The target was a STAS (sulfate transporter/antisigma-factor antagonist) protein from Bacillota. Its binding site combined a largely hydrophobic helical surface, edged by charged side chains, with loops that carried a phenylalanine and several acidic residues.

Target sequence: MLNIKTERQKGKISFSLSGQFDMGTADILEDAVENEDLTGVQSIAFVLSKLEFIDSTGIGELIKYYRKFAGQGITMELINENPEIEEVLELIGVREIMAEN

Starting nanobody (VHH) sequence: QVQLAETGGGLVQPGGARTLSCAASESISNPIQMGWYRQAPGKPRELVAEINIVGRAKYGDSLKGRFTISRDNAANTVNLQMNNLAPEDTALYYCNAGLLLRGEIYDYWGQGTQVTVSS

Folding the sequences together gives this model.
């Protein structure tokens, strides 16, 4: 199960993910993002600190949103304090893909 | 060419044990996760187990402690230890791997190995 807490401030939206982000739960994030009006949004954060599991589907969703938001001029951040999740991101190179090139 | 090679299927008696093994080709380097799905005749494919690159495992709801997944990243293999097998575990078991390559996600499936539990 994936749980998402959405917080909105002027020009910024934060999606905090907890639980499992995988093939069976990716649609929960898609619904949460689709429920937000992005007019005037300058930055979006995905907070991964409470994730217990992520697989290739979850990673693919993050990369998809990175590219989508970059095309709309919206800065996207991945905020994470969970060392196991961070090791996954580093080993597979997600941080490198999302670095400014 | 075969990308994922499953071994270990076959006939087993109820209550028995079996280990499935899956070897990924060199082209599937450092998969984000490897895992096993199964499909019995007339049923949808279901998750059995998956294990990510850092060793965290997830199991299907119906399997409660009877199955154990493990992964050897250096050998590029994933194993599924199945204990206390019952006729309802009869299915075609598929190896699966997810890979990130050059910013793109690739999802690989093996051809499957049959496990048949019969009295």

Residues were numbered sequentially along each chain, not by an antibody scheme. All structures and binding effects were computed predictions, and none was measured experimentally.

In the starting model, the binder's CDR1 met target Asp55 and Ser56, CDR2 reached from target Phe53 to the helix bearing Val88 and Leu91, and CDR3 lay against target Ile63 and Arg67. Each trial made one substitution in the baseline, the best design up to that point.

The predicted consequence of Q33I, the first trial, was greatly weakened binding. In CDR1, binder Gln33 had rested against target Asp55 and hydrogen-bonded to both the backbone and side chain of Ser56. With isoleucine, the binder could not be placed reliably on the target. An isoleucine side chain cannot form hydrogen bonds, so the substitution probably removed a polar anchor. The starting design remained the baseline.

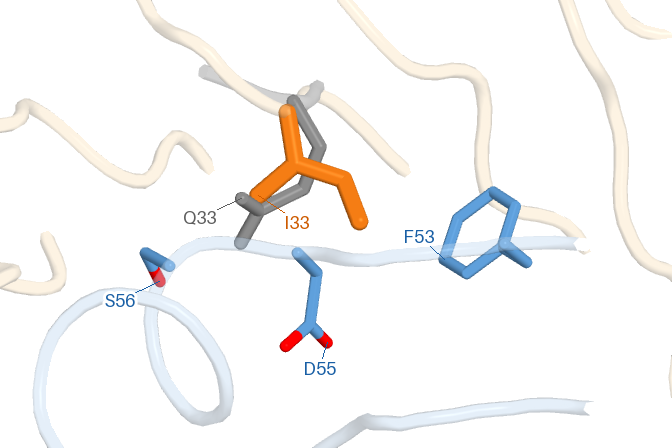
Q33I laid onto the earlier design's pose near target Phe53, Asp55 and Ser56, with the old side chain gray, the new one orange and target residues blue. These views use one predicted model apiece and draw its polar contacts as dashes; the description keeps to bonds found in a majority of the models.

Taken alone, V54T in CDR2 was predicted to bind more tightly than the baseline. Binder Val54 had touched target Glu87 and Val88, whereas threonine touched only Glu87. Elsewhere, binder Asp107 gained a hydrogen bond to target Ser56, and binder Ile53 lost contact with target Val88. Threonine resembles valine in shape, and its hydroxyl may have better suited an acidic neighbor, although the contacts did not establish the cause. V54T was carried forward.

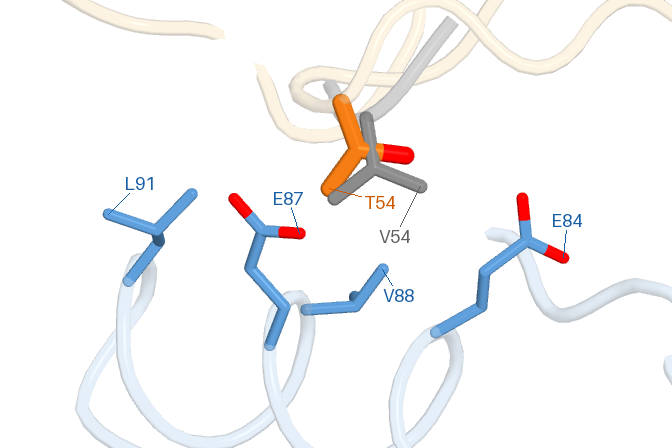
V54T beside target Glu84, Glu87, Val88 and Leu91.

I32L in CDR1 was flagged for a large predicted loss of affinity. Leucine kept the contacts that binder Ile32 had made with target Ser56, Ile59 and Ile92, but no longer met Asp55. The hydrogen bond from binder Asp107 also disappeared. The two side chains differ only in where they branch, which suggested that exact shape mattered here as well as hydrophobicity. Ile32 stayed.

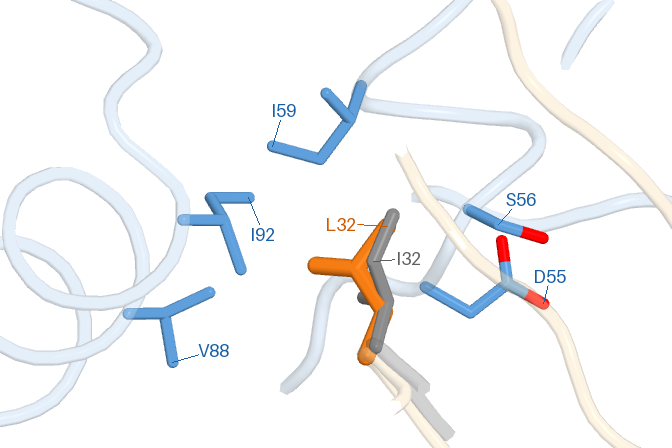
I32L among target Asp55, Ser56, Ile59, Val88 and Ile92.

When G103R in CDR3 was assessed, the modelled binder performed much like the baseline. The backbone hydrogen bond to target Arg67 persisted, while the arginine added packing against target Ile97 and Glu100 and a salt bridge to the latter. The cost of ordering and desolvating a long charged side chain may have offset these additions. Glycine was retained.

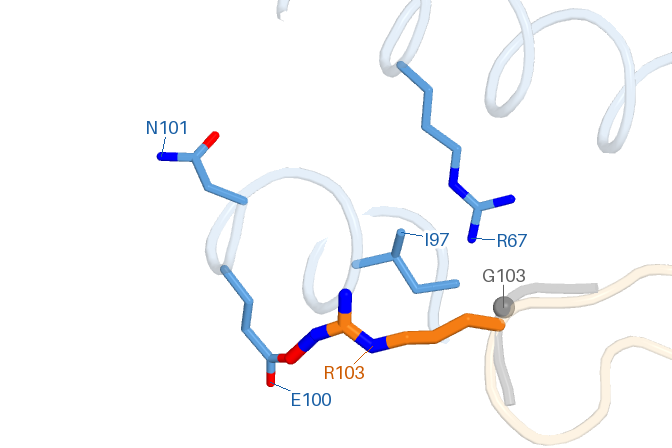
G103R with target Arg67, Ile97, Glu100 and Asn101.

In the D107N variant, the binder's predicted hold on the target was essentially unchanged. Asparagine at this CDR3 position hydrogen-bonded to target Ser56 just as aspartate had, and binder Ile53 regained contact with target Val88. The negative charge therefore seemed unnecessary. The baseline kept Asp107.

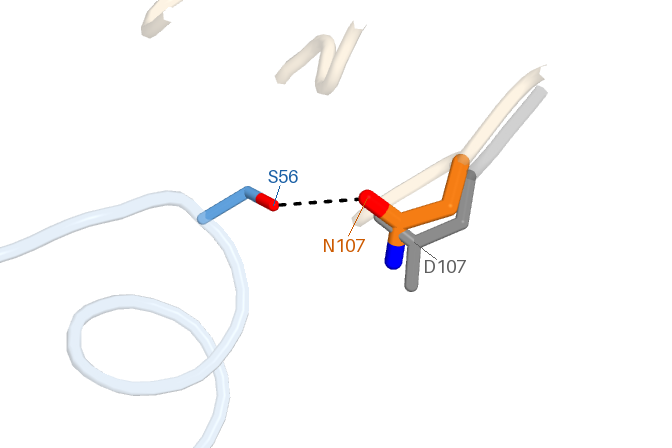
D107N next to target Ser56.

For I53S in CDR2, the computed binding verdict was unfavorable. Binder Ile53 had nestled against target Leu91 and Ile92, but serine only grazed Val88 and Leu91. A small polar residue probably left this hydrophobic stretch of helix poorly covered, and the substitution was dropped.

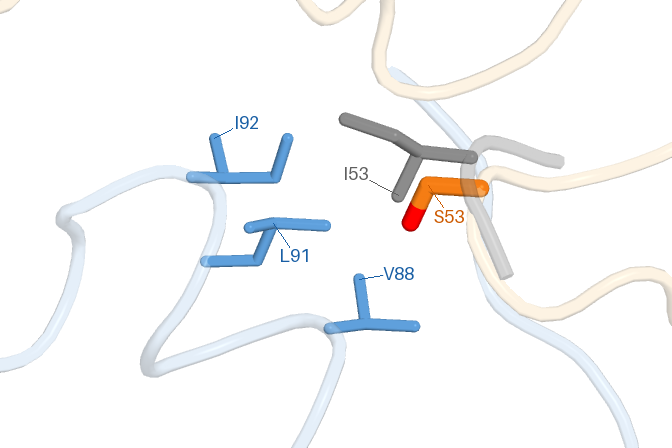
I53S facing target Val88, Leu91 and Ile92.

The predicted consequence of D107E was roughly preserved binding. Glutamate, one methylene longer than aspartate, still hydrogen-bonded to target Ser56. This CDR3 position appeared to tolerate extra length without benefiting from it, so the baseline stood.

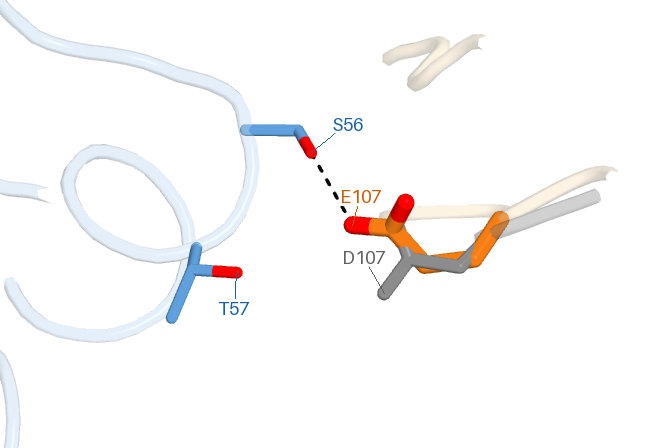
D107E near target Ser56 and Thr57.

On its own, N52W in CDR2 was expected to bind less tightly than the baseline. Binder Asn52 had touched only target Phe53. Tryptophan also reached target Ile54, Glu84, Ile85 and Val88 and hydrogen-bonded to the Ile54 backbone. These added contacts did not explain the loss, although fitting so large a ring may have strained the surrounding interface. Asn52 was kept.

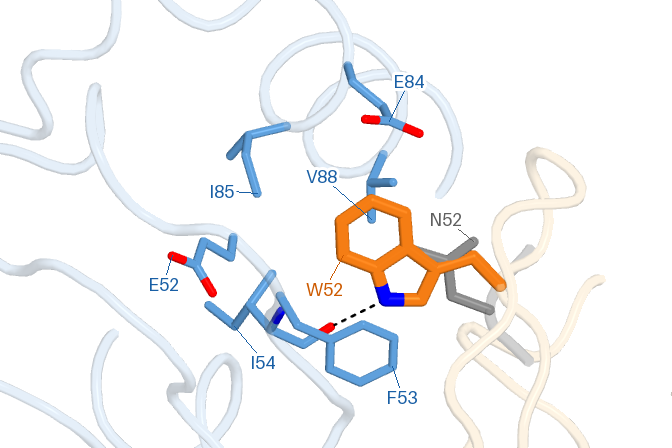
N52W amid target Glu52, Phe53, Ile54, Glu84, Ile85 and Val88.

The flag on L100P in CDR3 was a steep drop in predicted affinity. Binder Leu100 had occupied a hydrophobic patch formed by target Ile63, Ile92 and Ile97, and the proline variant yielded no dependable bound arrangement. Proline has a shorter reach and restricts the backbone, so lost packing, a distorted loop or both could have been responsible. Leucine remained.

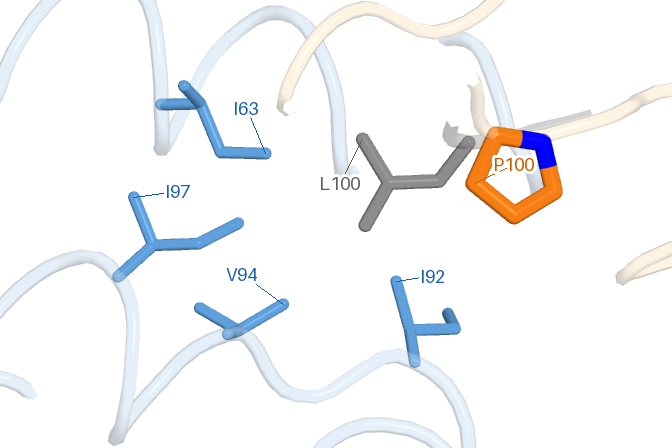
L100P with target Ile63, Ile92, Val94 and Ile97.

On assessment of K58I in CDR2, the binder was predicted to outperform the baseline. Binder Lys58 had lain against target Gln20 and Phe53 and formed a salt bridge with Asp22. Isoleucine kept the packing and gave up the salt bridge. Meanwhile, binder framework residue Tyr37 came into contact with target Met23, and binder Glu50 with target Asp55. A less flexible hydrophobic side chain may have sat better on the phenylalanine ring, or the neighboring adjustments may have helped. K58I joined V54T in the baseline.

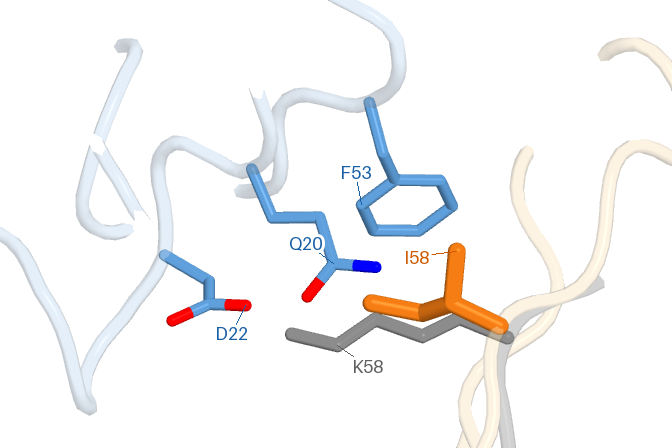
K58I beside target Gln20, Asp22 and Phe53.

In the N52K variant, the modelled hold on the target was far weaker. Where binder Asn52 had leaned on target Phe53, lysine left the whole binding geometry uncertain. Together with the tryptophan result, this suggested that the position had limited room, and burying a charge may have added a further penalty. The substitution was discarded.

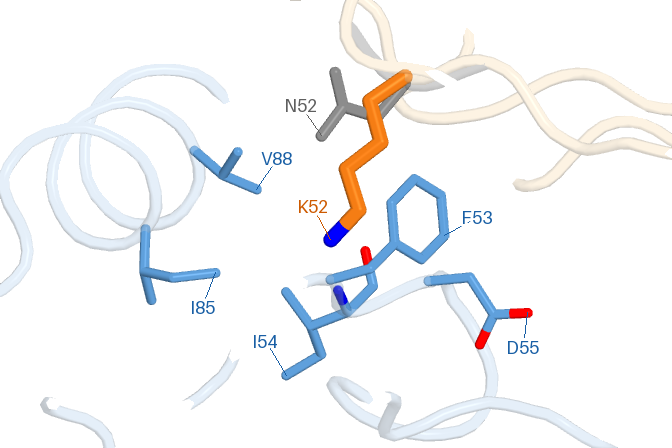
N52K laid onto the earlier design's pose, with target Phe53, Ile54, Asp55, Ile85 and Val88.

For Q33R, the predicted binding verdict was strongly unfavorable. Arginine might have seemed a natural partner for target Asp55, but no trustworthy complex emerged. Although it can donate hydrogen bonds, it is longer than glutamine and lacks the amide oxygen, so it probably could not reproduce the pairing of binder Gln33 with target Ser56. Glutamine stayed.

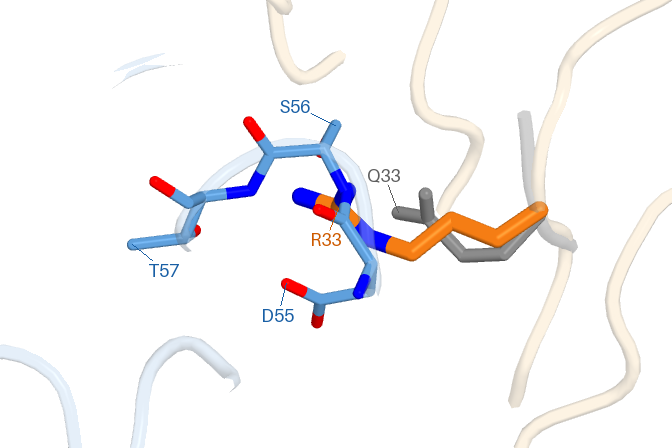
Q33R superposed on the earlier design's pose, near target Asp55, Ser56 and Thr57.

The computed consequence of I53K was severely weakened binding. Binder Ile53 contacted target Leu91 in this baseline, whereas the lysine variant had no well-defined position on the target. As with serine, the likely problem was a polar group facing a nonpolar surface. Isoleucine was retained.

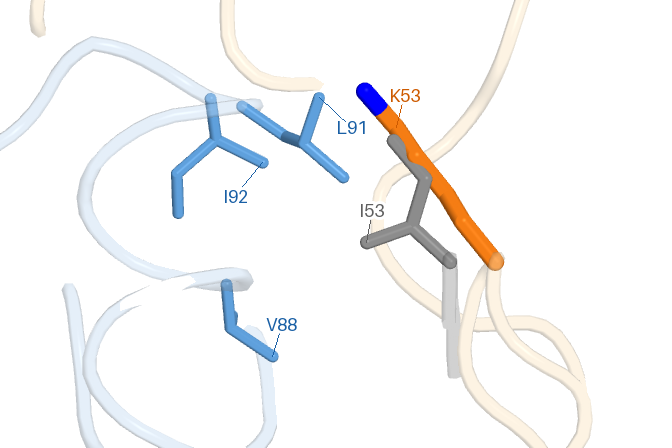
I53K laid onto the earlier design's pose, opposite target Val88, Leu91 and Ile92.

Taken alone, I58R was predicted to bind about as tightly as the baseline. Arginine kept the contact with target Phe53, hydrogen-bonded to Gln20 and restored the salt bridge to Asp22. Binder Thr54 picked up target Val88, while binder Glu50 no longer sat close to target Asp22 or packed against Asp55. Lysine had made the same salt bridge yet fared worse than isoleucine, so charge pairing alone could not account for the preferences here. Ile58 remained in place.

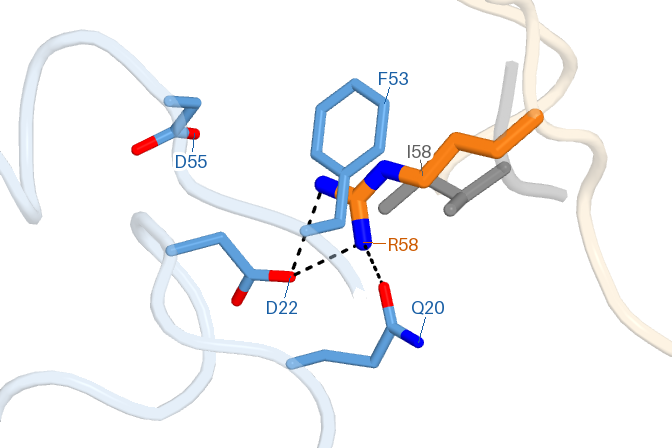
I58R with target Gln20, Asp22, Phe53 and Asp55.

D107G was flagged as making little difference to predicted affinity. Glycine lost the hydrogen bond from binder Asp107 to target Ser56 and made no lasting contact of its own. That bond thus appeared dispensable, which also made it a doubtful explanation for the earlier effects of V54T and I32L. The baseline was unchanged.

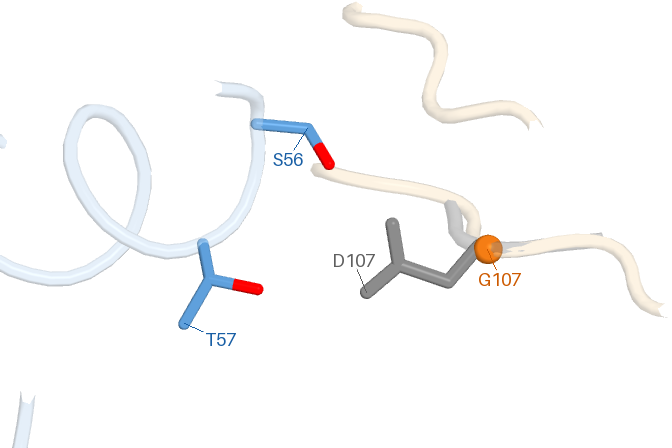
D107G near target Ser56 and Thr57.

When D107K was assessed, the binder's predicted performance again roughly matched the baseline. Lysine traded the bond to target Ser56 for a hydrogen bond and packing with Thr57. Even a reversed charge was tolerated, consistent with a position that contributed little to the interface. The substitution was not adopted.

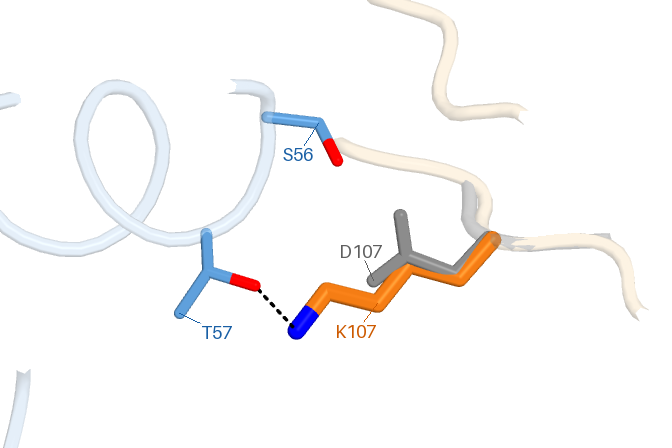
D107K alongside target Ser56 and Thr57.

The best design overall was V54T+K58I, which had a confidently modelled interface and was predicted to bind far better than the starting nanobody.

Final sequence: QVQLAETGGGLVQPGGARTLSCAASESISNPIQMGWYRQAPGKPRELVAEINITGRAIYGDSLKGRFTISRDNAANTVNLQMNNLAPEDTALYYCNAGLLLRGEIYDYWGQGTQVTVSS

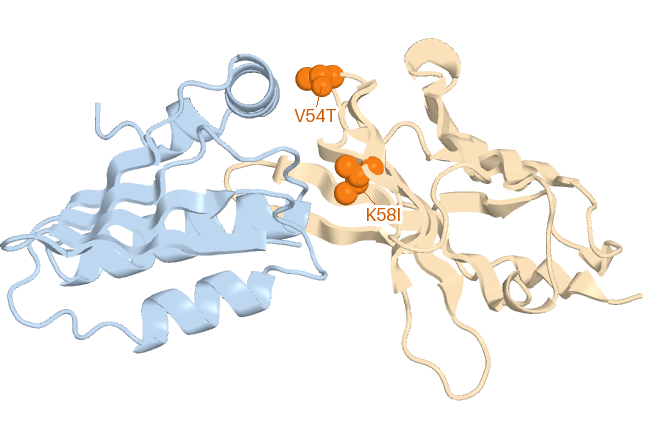
The whole final complex, with the target pale blue, the binder pale orange and the V54T+K58I side chains as orange spheres.

For this target, the predictions favored closely fitting hydrophobic side chains around a polar anchor. Binder Gln33 supplied that anchor through its hydrogen bonds to target Ser56. Binder Ile32 provided a beta-branched shape against target Asp55, Ile59 and Ile92, binder Ile53 covered target Leu91, and binder Leu100 filled the patch of target Ile63, Ile92 and Ile97. Salt bridges from binder Arg56 to target Glu84 and from binder Glu104 to target Arg67 were present in both the starting and final models, but their importance was not tested.

Along CDR2, the predictions preferred compact asparagine at binder position 52, threonine over valine at 54, and isoleucine or arginine over lysine at 58, next to target Phe53. In CDR3, position 103 accepted arginine and position 107 accepted every residue tried, without clear benefit. The models argued against replacing binder Gln33, shifting the branch at 32, adding bulk at 52, introducing polar or charged groups at 53 and placing proline at 100. They also gave no reason to pursue extra contacts or salt bridges for their own sake.